# Design review: an antibody Fv against a putative pterin-4-alpha-carbinolamine dehydratase

The starting design was an antibody Fv that sat across helices, strands and loops of its target, a putative bacterial pterin-4-alpha-carbinolamine dehydratase. Binding was never measured, and every structure and effect described here came from a structure prediction model.

Target: MSDLAQRECVPCKGGVPPLKGEKLEELARQLPDWEVVDEHHLRRKFRFGNFREALDFVNRVGELAEEQNHHPDICFGWGRVEITVFTHKIDGLTESDFIFAAKVDNL

Starting design: VH: EVTLKESGPALVKPTQTLTLTCTFSGFSLDRYSMRVGWIRQPPGKALEWLANIFYADDQYYNPSLKNRLTISKDTSKNQVVLTMTNMDPVDTATYYCARDDGTPRWVWGQGTMVTVSS VL: DIQMTQSPSSLSASVGDRVTITCLASEDIENDVAWYQQKPGKAPKLLIYAGSRLESGVPSRFSGSGSGTDYTLTISSLQPEDFATYYCQQFYSPYYTFGGGTKVEIK

In silico complex, binder last:
Amino acid sequence: MSDLAQRECVPCKGGVPPLKGEKLEELARQLPDWEVVDEHHLRRKFRFGNFREALDFVNRVGELAEEQNHHPDICFGWGRVEITVFTHKIDGLTESDFIFAAKVDNL
Amino acid sequence: EVTLKESGPALVKPTQTLTLTCTFSGFSLDRYSMRVGWIRQPPGKALEWLANIFYADDQYYNPSLKNRLTISKDTSKNQVVLTMTNMDPVDTATYYCARDDGTPRWVWGQGTMVTVSS
Amino acid sequence: DIQMTQSPSSLSASVGDRVTITCLASEDIENDVAWYQQKPGKAPKLLIYAGSRLESGVPSRFSGSGSGTDYTLTISSLQPEDFATYYCQQFYSPYYTFGGGTKVEIK
């Protein structure tokens, strides 16, 4: 199986059901540090030593989001960043959400 | 798969400087979320955190030992180095390196026993 | 920096007992706490991270709970292989302090 981080995010065409059940669990097992919330979104918190480190990471995640045309919600402060990702068009999870999360893990 | 390996002397004389190296494989120290730390445990005693180094070279030291410790990283060699000056027999311990990736969940090395005696 | 006060320092219990170990942080650490099991001569093994998340491969009889300054590791039904020393550690500050440890002996 290919590494998720080496794949590219693709646009969601809509009308496709969100990932649930075994398909979701198979992808989630590849991302043990990410929390799957209500079979709806992925979430991960990162700790940093200070605000500058958190800001630098946020900016790099932002660049990744623009490169992949797949955009998370990002909340951060002193020494912390929280990233939430899901596919708004279907209000749930697609494979691209897992691909994006895998790329964040490799930053 | 990420592995960590500590290396350095097994025996150090009192007053000498201890240098320990942690070598990583399976990932790069260039990642923004990288954290590496050192811990020690004297025989039969509790774990004691020594130092951390973060991605941007921010360094954090155990306050009771800060005048004796230096931590650094060499990204090109995928290594983190701990130096501890003025060793004393009470510093005899197993020394571990460990890392996390922003979700604090340490992956530990095997540890290396350092004995300080004449 | 943040002190972690762990109690009890030791305990004896029978197989099948419910065992509870407590760590008190000197300030609110927002669930940035991990619990470790250590057997003689071995490196510590991660059991629980982020206050309550079970590490992969760890038996479900281990659980973590708490909030703010008060955190608890629970072993719901003690097994012979659970003879070990247990430690908590905080990750809220960049000074990753440990609790003093709890030695668990099986009667």
């Amino acid at each position: 199986m290919s590494d998720l981080a080496q794949r590219e995010c693709v646009p969601c065409k809509g009308g496709v059901p969100p990932l649930k059940g075994e398909k979701l669990e198979e992808l989630a097992r590849q991302l043990p540090d990410w929390e799957v919330v209500d079979e709806h979104h992925l979430r991960r918190k990162f700790r940093f030593g200070n605000f500058r480190e958190a800001l630098d990471f946020v900016n790099r995640v932002g660049e990744l989001a623009e490169e992949q045309n797949h955009h998370p919600d990002i909340c951060f402060g002193w020494g912390r960043v929280e990233i939430t990702v899901f596919t708004h068009k279907i209000d749930g999870l697609t494979e691209s959400d897992f691909i994006f999360a895998a790329k964040v893990d490799n930053l | 798969e990420v592995t960590l390996k500590e290396s350095g002397p097994a025996l150090v004389k009192p007053t000498q400087t201890l240098t320990l190296t942690c070598t990583f494989s399976g990932f790069s120290l260039d990642r923004y979320s990288m954290r590496v730390g050192w811990i020690r445990q004297p025989p039969g005693k509790a774990l004691e955190w020594l130092a951390n180094i973060f991605y941007a070279d921010d360094q954090y030291y155990n306050p009771s030992l800060k005048n004796r410790l230096t931590i650094s990283k060499d990204t090109s060699k995928n290594q983190v180095v701990l130096t501890m000056t003025n060793m004393d027999p009470v510093d005899t311990a197993t020394y571990y390196c460990a890392r996390d990736d922003g979700t604090p969940r340490w992956v530990w090395g095997q540890g290396t026993m350092v004995t300080v005696s004449s | 920096d943040i002190q972690m006060t762990q109690s009890p320092s030791s305990l004896s219990a029978s197989v099948g007992d419910r065992v509870t170990i407590t760590c008190l942080a000197s300030e609110d650490i927002e669930n940035d706490v991990a619990w470790y099991q250590q057997k003689p001569g071995k490196a510590p093994k991660l059991l629980i991270y982020a206050g309550s998340r079970l590490e992969s491969g760890v038996p479900s009889r281990f659980s973590g709970s708490g909030s703010g300054t008060d955190y608890t590791l629970t072993i719901s039904s003690l097994q012979p292989e659970d003879f070990a020393t247990y430690y908590c550690q905080q990750f809220y500050s960049p000074y990753y302090t440990f609790g003093g440890g709890t030695k668990v002996e099986i009667k």

Numbering is sequential along each chain, and binder residues are labelled heavy or light. In CDR-H1, heavy R31 and Y32 covered the target's C-terminal end, while CDR-H2 lay against target F48, G49, N50 and E53. In CDR-H3, heavy G102 paired backbones with target R47, heavy D101 and T103 engaged target R44, and heavy R105 formed a salt bridge with target D33. Light E30 and D32 faced the basic target residues K45, R47 and R80.

Each variant was built on and compared with the reference, the best design up to that point.

## CDR-H1 and the light framework

Heavy R31G with light Y49Q lowered computed binding. The arginine had rested against target N106 and L107, whereas the tyrosine only grazed target P32. The variant could not be placed reliably, so lost packing is a possible cause, but neither mutation can be singled out.

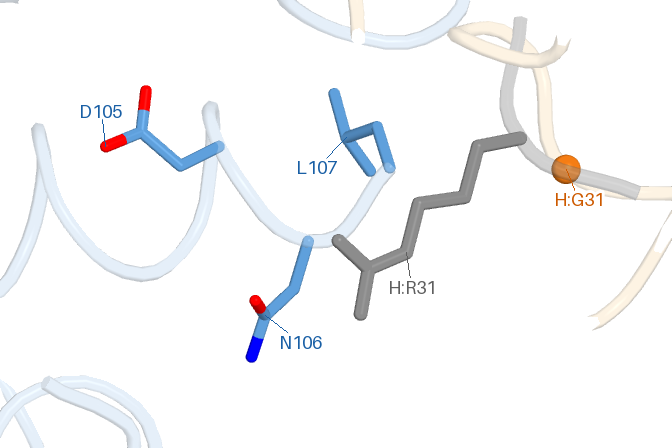
Heavy R31G, with the old side chain in gray, the new residue in orange, and target D105, N106 and L107 in blue. Here and below, any dashes link polar atoms that lie close in one sampled model; the discussion ignores those that don't recur across predictions.

## CDR-H3 and the strand around target R44

With heavy T103E, computed binding went down sharply. The threonine had hydrogen-bonded to target R44, and no dependable pose emerged with glutamate. A longer, charged side chain may fit poorly here, particularly with acidic target D33 nearby.

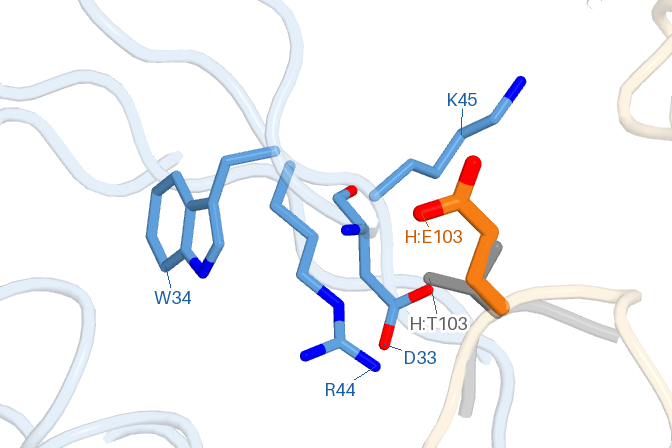
Heavy T103E beside target D33, W34, R44 and K45.

Combining heavy G102S and T103D also sent computed binding far down. The original residues had bonded to the target's R47 backbone and to R44, and the new complex was too uncertain to interpret. Crowding at the glycine or the added negative charge could be responsible.

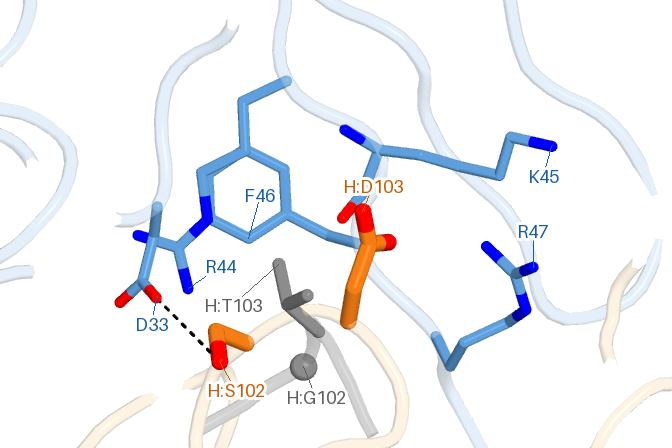
Heavy G102S and T103D with target D33 and R44 through R47.

Heavy D101N raised computed binding greatly and became the reference. The aspartate had formed a salt bridge with target R44 but sat close to the like charge of target D33. Asparagine gave up the bridge, kept the backbone hydrogen bond to target R44 and added a hydrogen bond to target D33. Turning a repulsion into a polar contact apparently outweighed the lost ion pair.

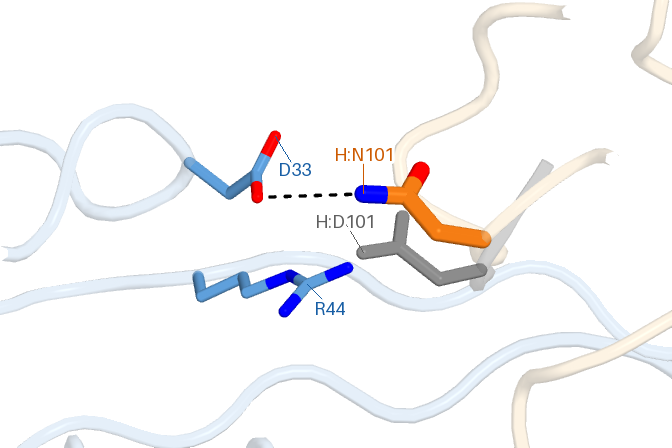
Heavy D101N with target D33 and R44.

Computed binding fell steeply with heavy G102D. Glycine had paired with the backbone of target R47, but aspartate yielded no trustworthy pose. Such a close approach to the strand probably leaves little room for a side chain.

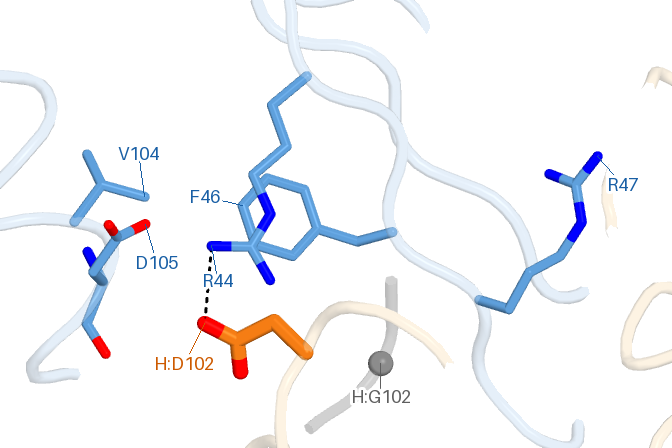
Heavy G102D among target R44, F46, R47, V104 and D105.

## The helix around target D56, and CDR-L3

The pair heavy Y32A and light P94H brought computed binding down. Alanine retained the backbone bond to target L107 and contact with target F57 and R60, but lost the tyrosine's packing against target D56 and L107. Histidine only brushed target F48 and G49, where proline had sat against the latter. Either loosening could account for the decline.

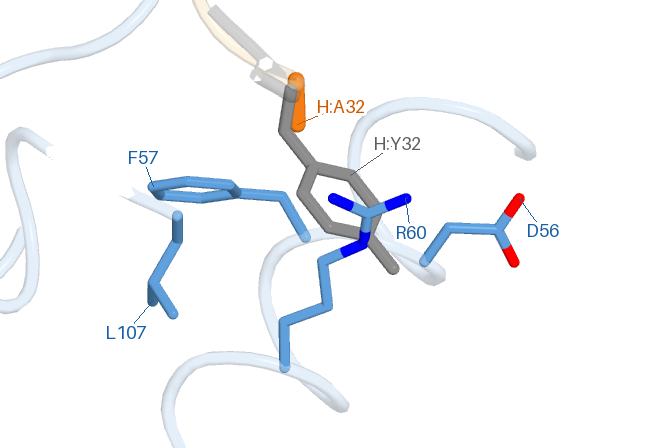
Heavy Y32A with target D56, F57, R60 and L107.

Computed binding went up with heavy A56Q and light Y96L, and both were carried forward. Alanine had scarcely reached target E53, whereas the longer glutamine lay against target D56 and hydrogen-bonded to it. Light position 96 had no persistent target contact before or after. Glutamine is thus the likelier contributor, though it was not tested alone.

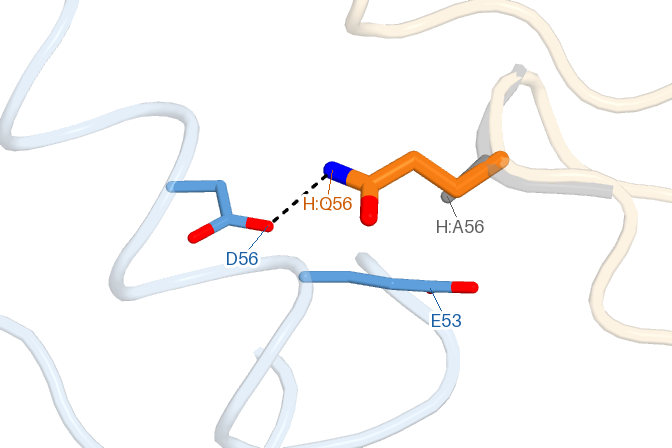
Heavy A56Q near target E53 and D56.

## Around target D33 and R47

A variant carrying heavy R105K, light F91Y and light P94K showed a large drop in computed binding. Heavy K105 preserved the salt bridge to target D33, and both light positions remained at the margin of the interface. Elsewhere, heavy Q56 and light D32 lost packing against target D56 and R47, respectively. The mutated residues' own contacts do not explain so large a fall.

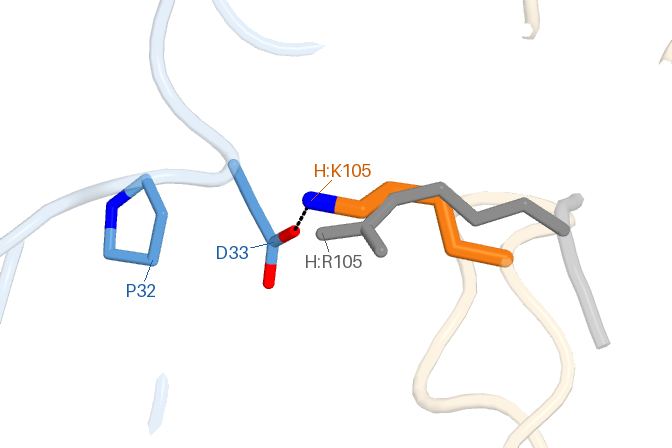
Heavy R105K beside target P32 and D33.

On its own, light F91Y reduced computed binding. Either ring only skimmed target R47, although heavy P104 no longer packed against that residue in the variant. The added hydroxyl may have disturbed the neighbouring loops.

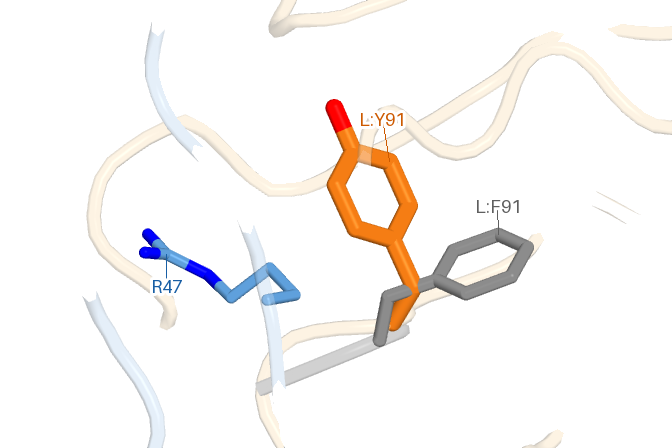
Light F91Y and target R47.

## The target's C-terminus and R44

Heavy R31K left computed binding about level, so the reference stood. Lysine kept the arginine's contact with target N106, hydrogen-bonded to its backbone and reached target L107. Either long, basic side chain seemed to serve.

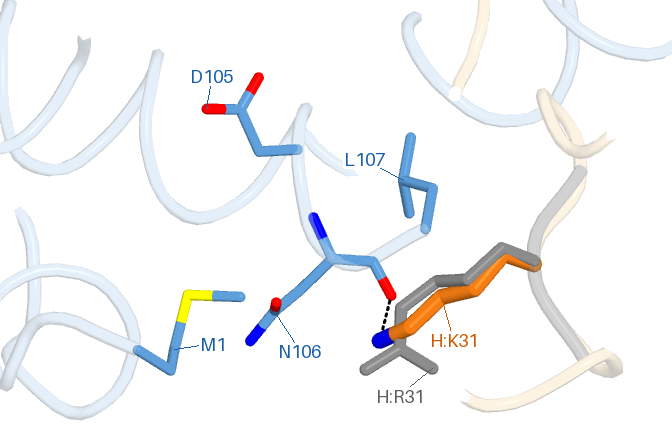
Heavy R31K with target M1, D105, N106 and L107.

Computed binding hardly moved with heavy T103S, which was not retained. Serine made the same hydrogen bond to target R44 as threonine. Together with the acidic variants, this suggests that the site suits a small, neutral hydroxyl group and can spare the methyl.

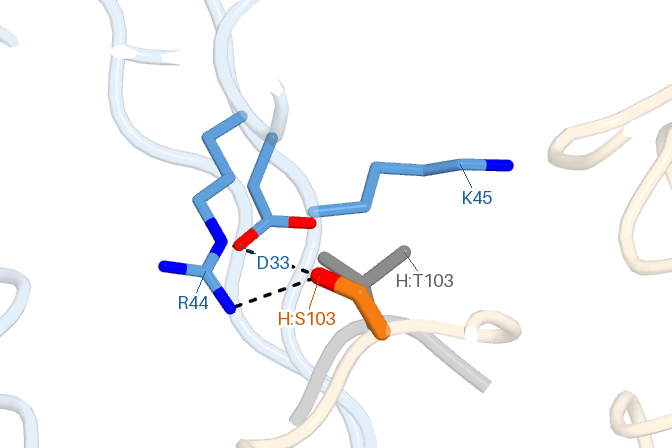
Heavy T103S near target D33, R44 and K45.

## CDR-H2 and the loop around target G49

Together, heavy R31K, F54W and D58T increased computed binding, giving a new reference. Lysine again bonded to the backbone of target N106. Tryptophan kept the phenylalanine's contacts with target F48, G49 and E53 and extended to target R47. Threonine preserved the hydrogen bond to target N50 and replaced a like-charge encounter with target E53 by hydrogen bonding. Heavy Q56 meanwhile shifted its bond from target D56 to the backbone of target E53. Since the lysine had been neutral alone, the gain probably arose in CDR-H2.

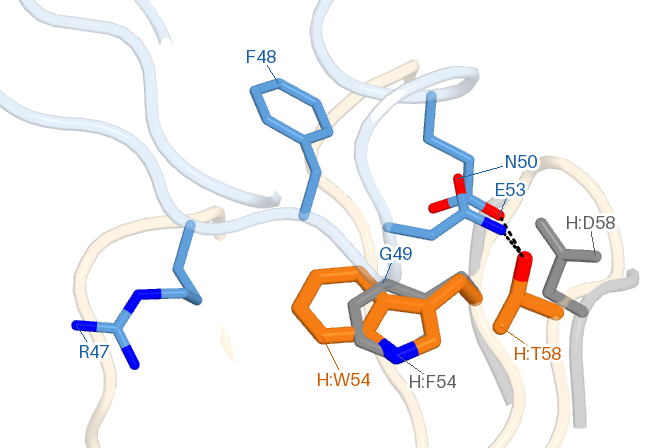
Heavy F54W and D58T with target R47 through N50 and E53.

## CDR-H1 and the charged contacts

Heavy K31V, D57Y and R105Y cut computed binding severely. Valine lay against target N106 and L107 without the lysine's hydrogen bond, and neither tyrosine found a lasting partner. Heavy D57 had been peripheral, but heavy R105 had supplied the salt bridge to target D33, whose loss plausibly contributed.

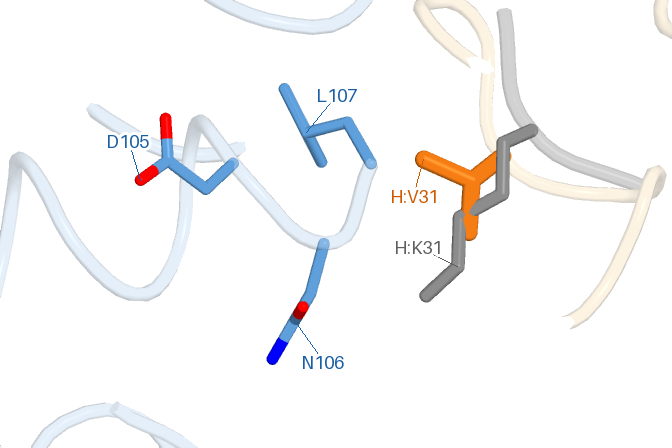
Heavy K31V beside target D105, N106 and L107.

Computed binding also went far down with heavy Y32I, heavy R105H and light D32Y. Isoleucine kept the tyrosine's contacts and added target F48. Histidine, however, hardly reached target D33, and light Y32 merely leaned on target R47. Both positions had held salt bridges, so lost charge pairing is a reasonable, though unisolated, explanation.

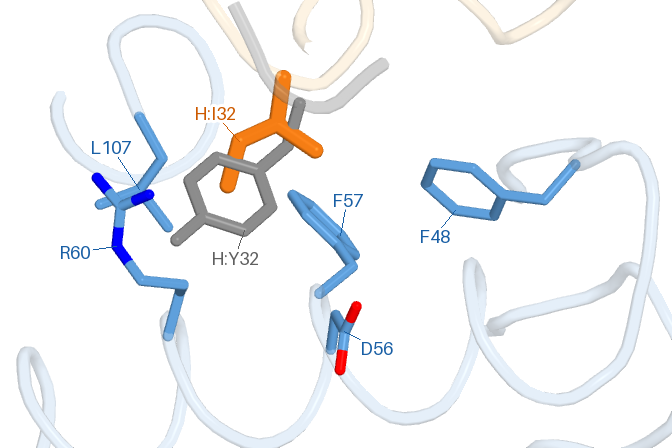
Heavy Y32I among target F48, D56, F57, R60 and L107.

## CDR-L3 and the heavy loops around target R47

Light F91Y, repeated on the current reference, again took computed binding down. Here phenylalanine had made a backbone hydrogen bond to target R47, while tyrosine held no stable target contact. Heavy S33, W54 and Q56 lost contacts too, consistent with the hydroxyl altering how the Fv sat.

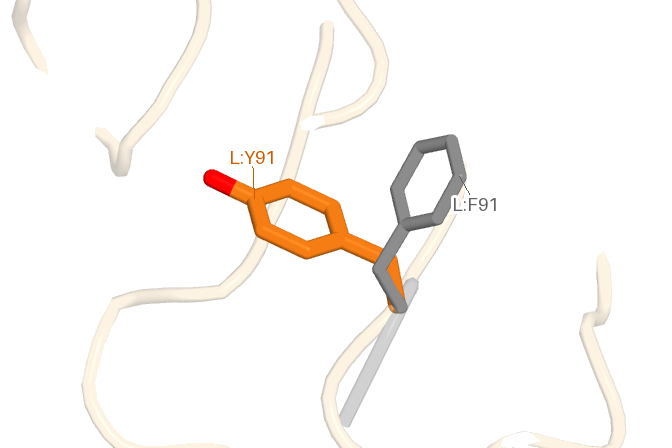
Light F91Y, with the old binder laid onto the new pose and no target residue close enough to draw.

With heavy W54F, heavy T58A and light P94H, computed binding was essentially unchanged, and the reference was kept. The smaller ring lost target R47, and alanine lost the side-chain bonds to target N50 and E53. Histidine traded the proline's contact with target W78 for hydrogen bonds to the backbone of target F48 and G49. These effects may have cancelled, or the earlier CDR-H2 changes may have helped mainly by removing the charge of heavy D58.

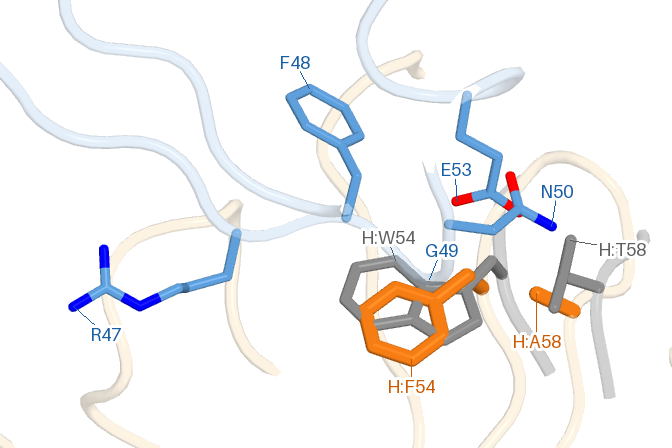
Heavy W54F and T58A with target R47 through N50 and E53.

Heavy Y32T plus G102I drove computed binding down by a wide margin. Threonine still bonded to the backbone of target L107 but no longer packed against it or target F57. Isoleucine pressed on target F46, R47 and F48, and the glycine's backbone bond to target R47 disappeared. The new hydrophobic contact apparently could not offset these losses.

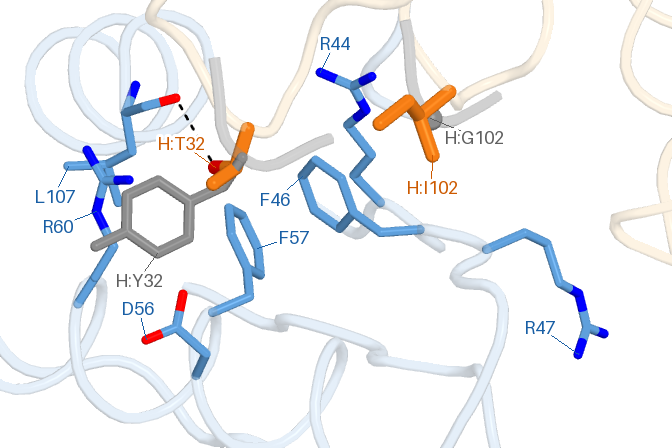
Heavy Y32T and G102I with target R44, F46, R47, F57, R60 and L107.

## The whole interface

The best design carried heavy R31K, F54W, A56Q, D58T and D101N, together with light Y96L. Its computed binding was far above that of the start, and its interface was predicted with confidence.

Final design: VH: EVTLKESGPALVKPTQTLTLTCTFSGFSLDKYSMRVGWIRQPPGKALEWLANIWYQDTQYYNPSLKNRLTISKDTSKNQVVLTMTNMDPVDTATYYCARDNGTPRWVWGQGTMVTVSS VL: DIQMTQSPSSLSASVGDRVTITCLASEDIENDVAWYQQKPGKAPKLLIYAGSRLESGVPSRFSGSGSGTDYTLTISSLQPEDFATYYCQQFYSPYLTFGGGTKVEIK

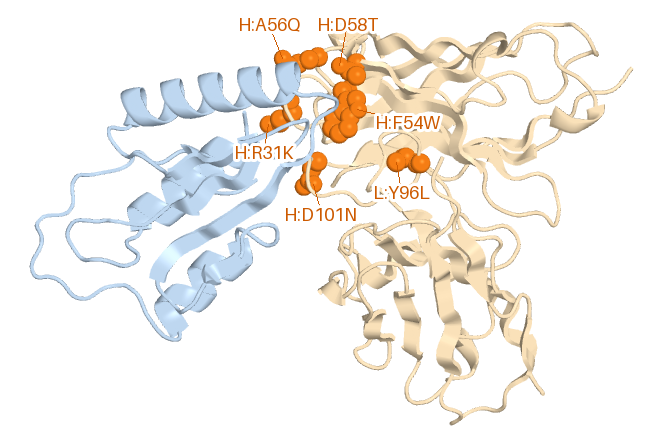
The final complex, with the target in pale blue, the binder in pale orange and side chains that differ from the start as orange spheres.

The predictions favored a CDR-H3 fitted closely to the target strand from R44 to R47. That meant a neutral amide at heavy 101, glycine at heavy 102, a small hydroxyl side chain at heavy 103 and probably a positive charge at heavy 105, facing target D33. In CDR-H1, they accepted lysine or arginine at heavy 31 and supported keeping heavy Y32, although it was never mutated alone. In CDR-H2, they favored an aromatic ring at heavy 54, glutamine at heavy 56 and an uncharged residue at heavy 58, all on evidence from combined mutations. Light D32 and F91 completed the contacts around target R47.

The predictions argued against acidic side chains near target D33 or E53, added bulk at heavy 102, tyrosine at light 91, and combinations that gave up the salt bridges to target D33 and R47.